A minibinder on a Bacillus transposase family protein

The surface this binder covers is mostly a set of strands, where hydrophobic side chains lie among charged ones, together with neighbouring loops and a helical patch. It belongs to a Bacillus transposase family protein, perhaps a single domain of it. The binder has 67 residues and three helices.

Target: MFSVLLELPEFEVVNQETFPTHYLVHVMKNAEEDRCPHCGFTSLSVHDKRTRKVRDISVLNKPLFLLVFVKRYRCQNCQEVFSDSFESVASHQHYTNRFRLFIYDQVLGTTIQDISRKYQIAYSTVERIFYSVAHEKANHHQLVMHDIQNGQDISLSLDEISIRKGHKYETVLYKPIKALSWA

Starting binder: MSKEKEKEIFLVIGRFRRLFDEENGFLGLNISSMTEEQYEEFDKKEDDYFKSHSDEIKKFMEEVLKK

Predicted starting complex, target first:
């Protein structure tokens, strides 16, 4: 089995398929404790088993797709049904978190339209990825900014400065409403 | 269930997913170019496929578990 460093430690590679246009890697989550998200109980039964196809970072200049094994559970306490969750890919997403970050970084260097064409992703999808990642970055940096000792002086965050030096397009996304230091 | 049995179950599920992808032309980059509306339609078709084959899939999984 070819086992290149996938660098997604929550997954084990079960199988690999090579196509002329892409790779498909079958992955399953390493064993872990699961809890019902509705009531917190650990008494769960497996309701069904599915897969989810998710695009990840390209390998050897070909697109890489993950076929993710997904179990759905029924909580034996509250009877609600829920699915596995993953750190590497959010629920209902067809792209890994690192692929979303990669697309964000690519758009910074050019346009949404260019990235849409280059990676064969619908324009609206690239747009959604870009804005959602930008929003996540703005929220994170607002939480880690420090107050200056006097509290009256307002400074731009490092992310806001980077955006102002990038595309015009990004400067609107990162403008702090109050321009505060956070920790 | 053992990890080896779980992997065998995954291979069964993966075979059905591949048949679905082939029948609907969803191998490779075609899926990447879908709009959100096309993705929702694809997800519904996939769910309908697995529901309609649930008895057959369950049969294969039970055979794996008997080993």
């Amino acid at each position: 089995m070819f086992s290149v460093l996938l660098e997604l430690p929550e997954f084990e590679v079960v199988n690999q398929e090579t196509f002329p246009t892409h790779y498909l890697v079958h992955v399953m989550k390493n064993a872990e404790e699961d809890r019902c998200p509705h009531c917190g109980f650990t008494s769960l039964s497996v309701h069904d088993k599915r897969t989810r196809k998710v695009r990840d970072i390209s390998v050897l200049n070909k697109p890489l797709f993950l076929l993710v094994f997904v179990k759905r559970y029924r909580c034996q306490n509250c009877q609600e049904v829920f699915s596995d969750s993953f750190e590497s890919v959010a629920s209902h997403q067809h792209y890994t978190n690192r692929f979303r970050l990669f697309i964000y970084d690519q758009v910074l260097g050019t346009t949404i339209q260019d990235i849409s064409r280059k990676y064969q992703i619908a324009y609206s999808t690239v747009e959604r990825i870009f804005y959602s990642v930008a929003h996540e970055k703005a929220n994170h940096h607002q939480l880690v900014m420090h107050d200056i000792q006097n509290g009256q002086d307002i400074s731009l965050s490092l992310d806001e400065i980077s955006i102002r030096k990038g595309h015009k397009y990004e400067t609107v996304l990162y403008k702090p409403i109050k321009a505060l230091s956070w920790a | 269930m053992s990890k080896e049995k779980e992997k065998e179950i995954f291979l069964v599920i993966g075979r059905f997913r591949r048949l679905f992808d082939e029948e609907n032309g969803f191998l490779g980059l075609n899926i990447s170019s879908m709009t959100e509306e096309q993705y929702e339609e694809f997800d519904k078709k996939e769910d309908d496929y697995f529901k309609s084959h649930s008895d057959e899939i369950k049969k294969f999984m039970e055979e794996v578990l008997k080993k």

Every structure and outcome here is computed, and none is measured. Each candidate makes two replacements in the binder and is compared with the working design, the best so far.

We begin with lysine 3 to arginine and serine 33 to leucine. Lys3 pairs with target Glu12 and touches Met28 and the Lys29 backbone; Ser33 shares a backbone hydrogen bond with target Gln120. Is binding lower or higher afterwards?

Prediction: Higher, and this becomes the working design. Arg3 keeps the lysine's contacts, while Leu33 lies against target Gln120 and Ile121. The added hydrophobic contact may help, though the two replacements share the credit.

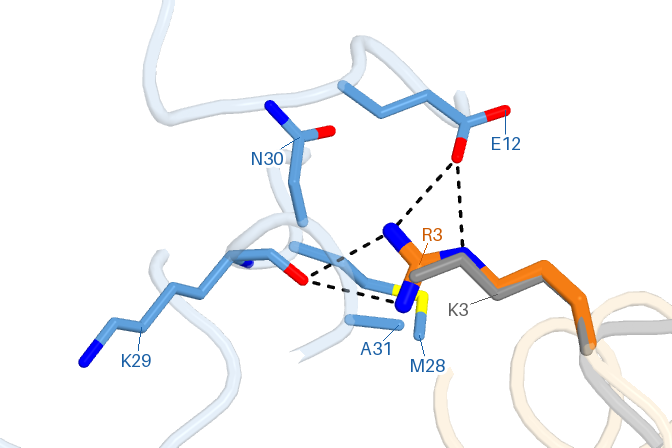
Lysine 3 to arginine near target Glu12, Met28 and Lys29, with the old side chain gray, the new orange and target residues blue. The close-ups each come from a single predicted structure, whose polar contacts are dashed; only those that persist from model to model count as bonds in the text.

Gly14 grazes target Leu67, and the binder's Leu65 has no lasting contact. What do glycine 14 to alanine and leucine 65 to glutamate do to the strength of the complex?

Prediction: They strengthen it, and both are kept. Ala14 only brushes target His26, Thr51 and Leu67, and Glu65 stays off the interface. Perhaps the binder itself benefits, since alanine favors helices and glutamate suits solvent.

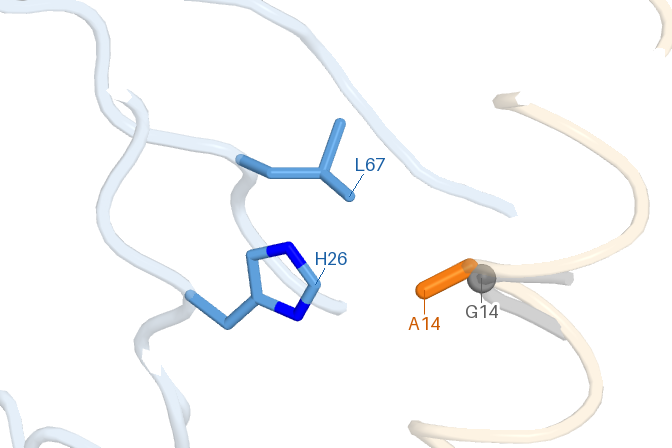
Glycine 14 to alanine beside target His26 and Leu67.

Would you expect lysine 7 to arginine with arginine 17 to tyrosine to destabilise the complex? Lys7 pairs with target Glu12 and lies over Val14 and Met28. Arg17 hydrogen-bonds to target Thr51, close to the like-charged Lys53.

Prediction: Yes, severely. Arg7 preserves the old contacts, whereas Tyr17 gives up the hydrogen bond and rests on target Lys53 and Leu67. A rigid ring may fit poorly there.

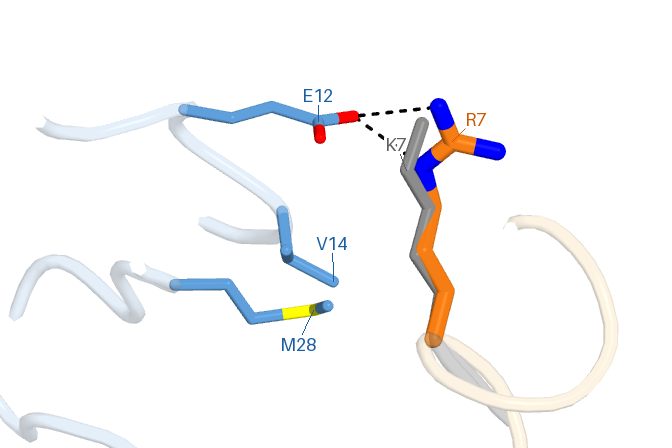
Lysine 7 to arginine near target Glu12, Val14 and Met28.

Tyr39 touches target His94 and hydrogen-bonds to the Lys53 backbone, while Phe50 rests on target Arg50. Is binding lower or higher after tyrosine 39 to leucine and phenylalanine 50 to leucine?

Prediction: Lower. Leu39 retains only the His94 contact, and Leu50 loses touch with the target. Flat rings probably cover histidine and arginine better than leucine can.

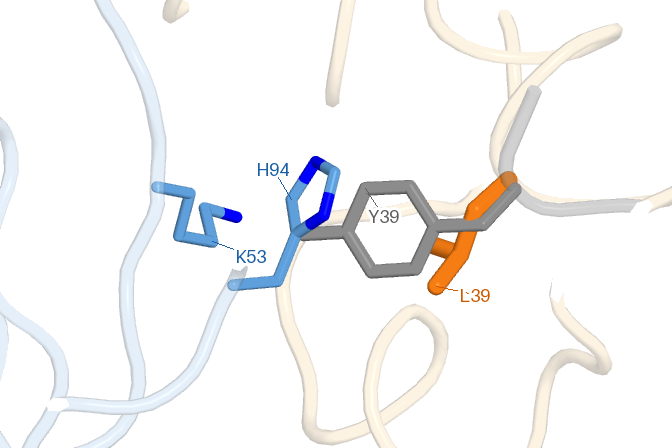
Tyrosine 39 to leucine near target Lys53 and His94.

What do arginine 3 to threonine and glutamate 46 to leucine do to the complex? Arg3 engages target Glu12, Met28 and Lys29, and Glu46 hydrogen-bonds to target Thr51.

Prediction: Nothing notable, so the working design stands. Neither new residue holds a steady contact, which suggests that those interactions are dispensable.

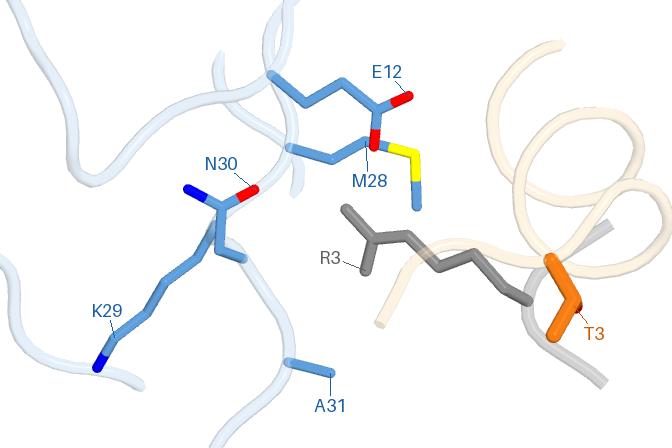
Arginine 3 to threonine near target Glu12, Met28 and Lys29.

Now take arginine 3 to lysine and leucine 33 to serine, restoring the starting residues. Arg3 sits at target Glu12, Met28 and Lys29, and Leu33 at target Gln120 and Ile121. Should this destabilise the complex?

Prediction: Yes. Lys3 keeps only the salt bridge, and Ser33 trades packing for a backbone hydrogen bond to Gln120. Since position 3 tolerates threonine, losing the leucine seems the likelier cause.

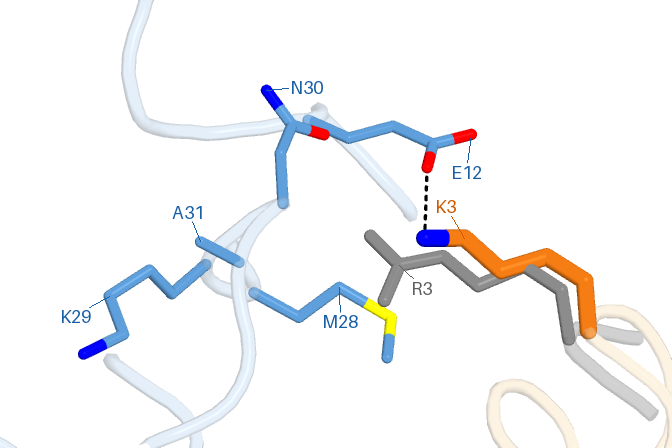
Arginine 3 to lysine near target Glu12, Met28 and Lys29.

Is binding lower or higher after arginine 3 to tryptophan and phenylalanine 50 to lysine? Arg3 supplies a salt bridge to target Glu12, and Phe50 covers target Arg50.

Prediction: Much lower. Trp3 still meets target Glu12 and Met28, but Lys50 puts a positive charge beside target Arg50. Swapping a ring for repulsion plausibly accounts for much of the loss.

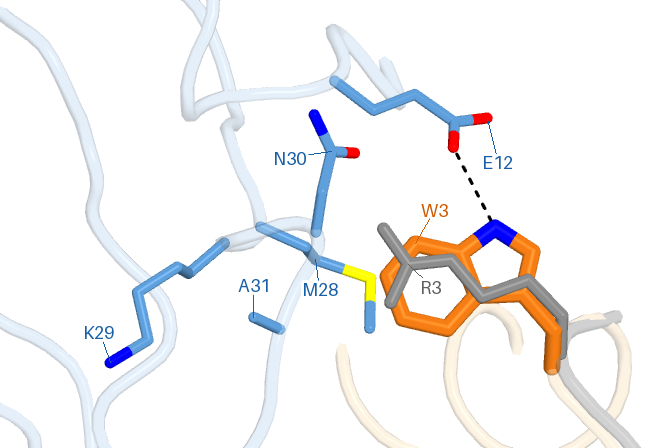
Arginine 3 to tryptophan near target Glu12 and Met28.

Glu6 lies against target Met28 and Phe69 and pairs with Lys71; Glu36 leans on and pairs with target Arg128. What follows from glutamate 6 to aspartate and glutamate 36 to isoleucine?

Prediction: A weaker complex. Asp6 pairs with target Lys49 and Lys71, but leaves Met28 and sits near target Glu32. Ile36 touches Arg128 without a salt bridge. Either change could be responsible.

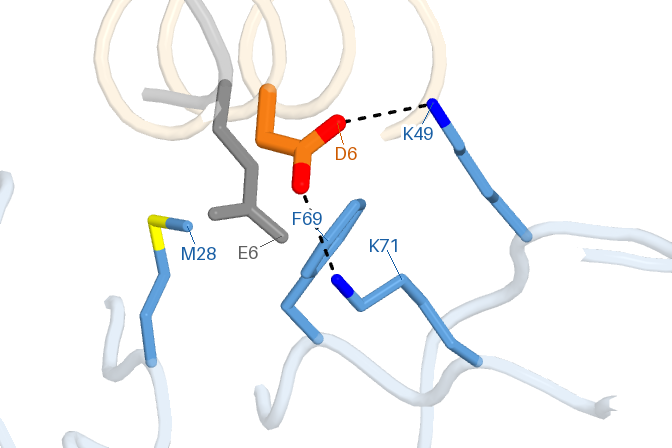
Glutamate 6 to aspartate among target Met28, Lys49, Phe69 and Lys71.

Would isoleucine 13 to methionine with serine 32 to glutamate destabilise the complex? Ile13 contacts target Lys49 and Arg50. Ser32 touches target Ile121 and hydrogen-bonds to Arg55 and the Ala122 backbone.

Prediction: Yes, greatly. Yet Met13 additionally reaches target Thr51 and Phe69, and Glu32 forms a salt bridge with target Arg55. These gains leave the result unexplained, although the binder's Glu6 and Leu11 lose some packing.

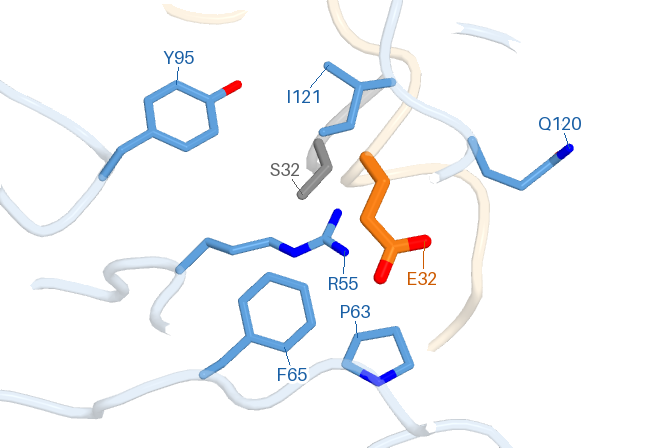
Serine 32 to glutamate near target Arg55, Phe65 and Ile121.

Tyr39 meets target Lys53 and His94, and Glu46 bonds to target Thr51. Is binding lower or higher after tyrosine 39 to histidine and glutamate 46 to proline?

Prediction: Far lower, and the model cannot place the binder reliably. With no contacts to read, we can only suspect that proline disrupts the third helix, given that leucine is tolerated there.

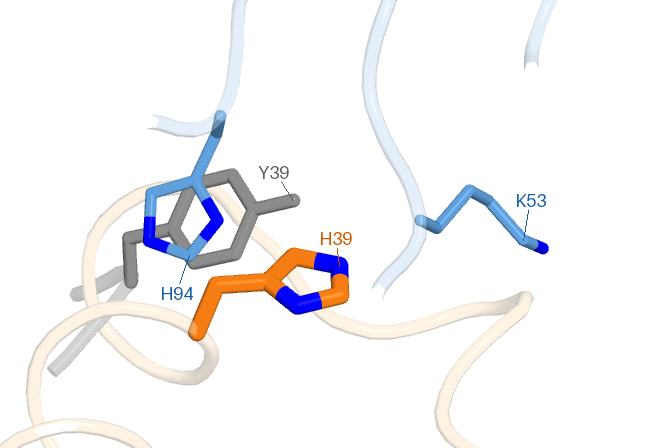
Tyrosine 39 to histidine, overlaid on the earlier design's pose, near target Lys53 and His94.

What do phenylalanine 26 to alanine and isoleucine 31 to phenylalanine do to the complex? Phe26, in a binder loop, hardly reaches target Lys53, while Ile31 contacts target Lys53 and Phe65.

Prediction: They strengthen it, giving a new working design. The Ala26 backbone hydrogen-bonds to Lys53, Phe31 keeps both partners, and the binder's Tyr39 gains target Tyr95. Moving the ring may let this region settle more snugly.

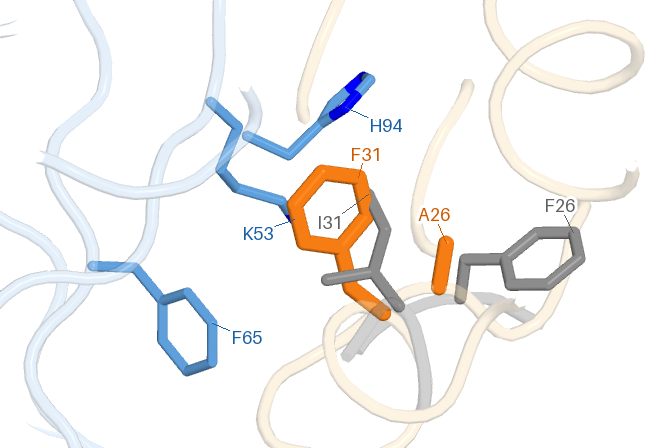
Isoleucine 31 to phenylalanine and phenylalanine 26 to alanine near target Lys53, Phe65 and His94.

Ala14 brushes target His26 and Leu67, and Asp21 pairs with target Lys53. Would you expect alanine 14 to valine and aspartate 21 to serine to be destabilising?

Prediction: Yes. Val14 packs against both neighbours, but the binder's Phe10 and Leu11 lose contacts, and Ser21 lets go of Lys53. Crowding, the missing salt bridge or both may be at work.

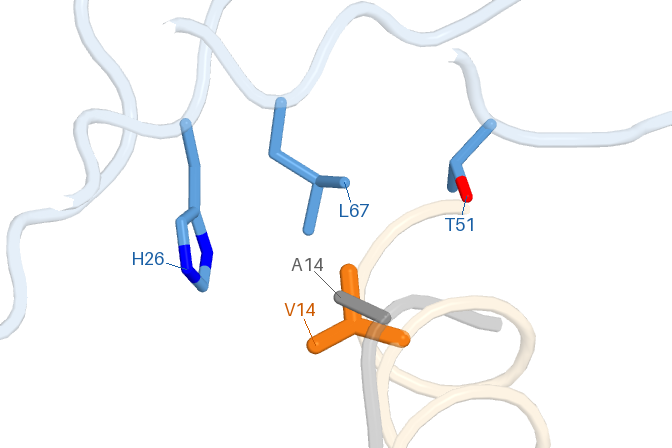
Alanine 14 to valine near target His26, Thr51 and Leu67.

Is binding lower or higher after arginine 17 to alanine and tyrosine 39 to phenylalanine? Arg17 bonds to target Thr51 and touches Leu67, near Lys53. Tyr39 lies against target His94 and Tyr95, hydrogen-bonding to the latter.

Prediction: Neither; essentially the same, and the candidate is set aside. Ala17 touches Thr51, and Phe39 keeps both ring contacts. The hydroxyl seems optional, and relief from repulsion may offset the arginine's lost contacts.

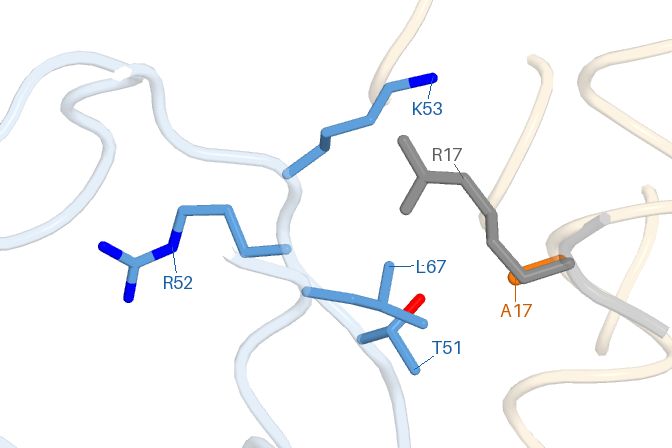
Arginine 17 to alanine near target Thr51, Lys53 and Leu67.

Arg17 sits among target Thr51, Lys53 and Leu67, and Leu33 on target Gln120 and Ile121. How do arginine 17 to tyrosine and leucine 33 to tryptophan affect the complex?

Prediction: They weaken it sharply. Tyr17 contacts all three neighbours and Trp33 adds target Ala122, but the binder's Phe10 loses Leu67. Both candidates carrying Tyr17 fare badly, which points to that ring without clearing the tryptophan.

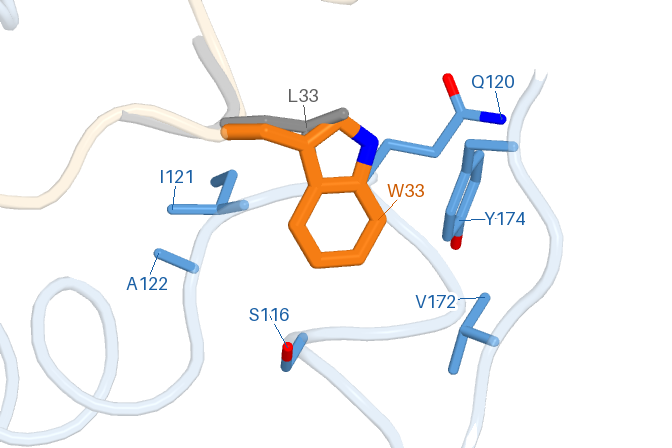
Leucine 33 to tryptophan near target Gln120, Ile121 and Ala122.

Should lysine 7 to arginine with arginine 18 to lysine destabilise the complex? Lys7 meets target Glu12, Val14 and Met28; Arg18 pairs with target Glu17 and touches Phe19.

Prediction: No, stability likely stays the same, and the working design remains. Both salt bridges survive, though the Phe19 contact goes. Arg7 appears harmless, further implicating Tyr17 in their earlier pairing.

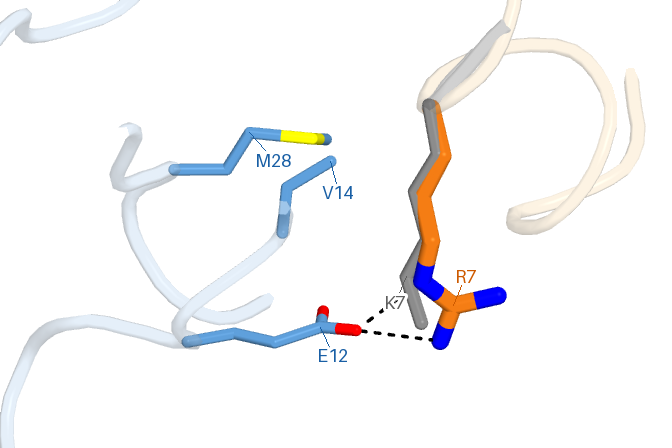
Lysine 7 to arginine beside target Glu12, Val14 and Met28.

Glu6 touches target Met28 and Phe69 and pairs with Lys71, while the Ala26 backbone bonds to target Lys53. Is binding lower or higher after glutamate 6 to valine and alanine 26 to valine?

Prediction: About the same, so neither is kept. Val6 retains the packing without the salt bridge, and Val26 retains the backbone bond. Set beside the aspartate variant, this suggests that packing matters more than charge at position 6.

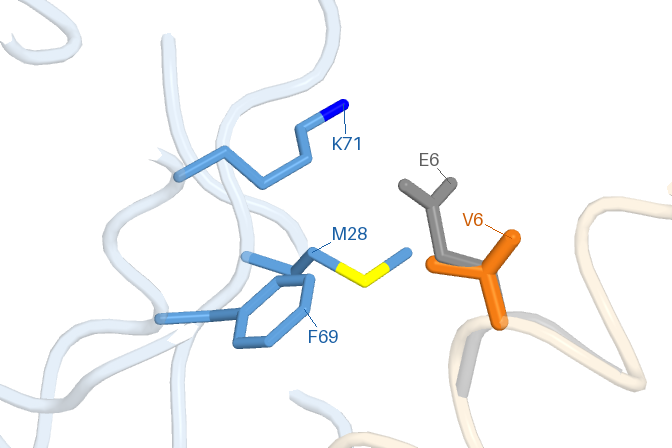
Glutamate 6 to valine near target Met28, Phe69 and Lys71.

The best design overall carries Arg3, Ala14, Ala26, Phe31, Leu33 and Glu65. It is predicted to bind far better than the start, with a confidently modelled interface.

Final binder: MSREKEKEIFLVIARFRRLFDEENGALGLNFSLMTEEQYEEFDKKEDDYFKSHSDEIKKFMEEVEKK

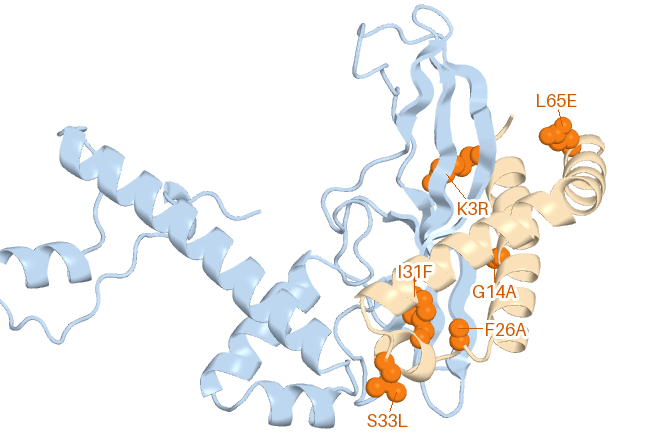
The final complex, with the target pale blue, the binder pale orange and side chains that differ from the start as orange spheres.

So what does this target want? In the models, the binder's Phe10, never varied, anchors the first helix among target Val14, Met28, Leu67 and Phe69. Around it, the predictions favor positive side chains at binder positions 7 and 18, facing target Glu12 and Glu17, and alanine at 14. Further along they favor phenylalanine at 31 against target Phe65, paired with a small residue at 26, leucine at 33 against Ile121, and aromatic rings at 39 and 50 against His94, Tyr95 and Arg50. Acids at 21 and 36, facing target Lys53 and Arg128, look worth keeping.

The predictions disfavor tyrosine at binder position 17, lysine at 50, proline in the third helix, and methionine at 13 combined with glutamate at 32. These lessons all come from paired replacements, and they show that extra contacts alone do not ensure better predicted binding.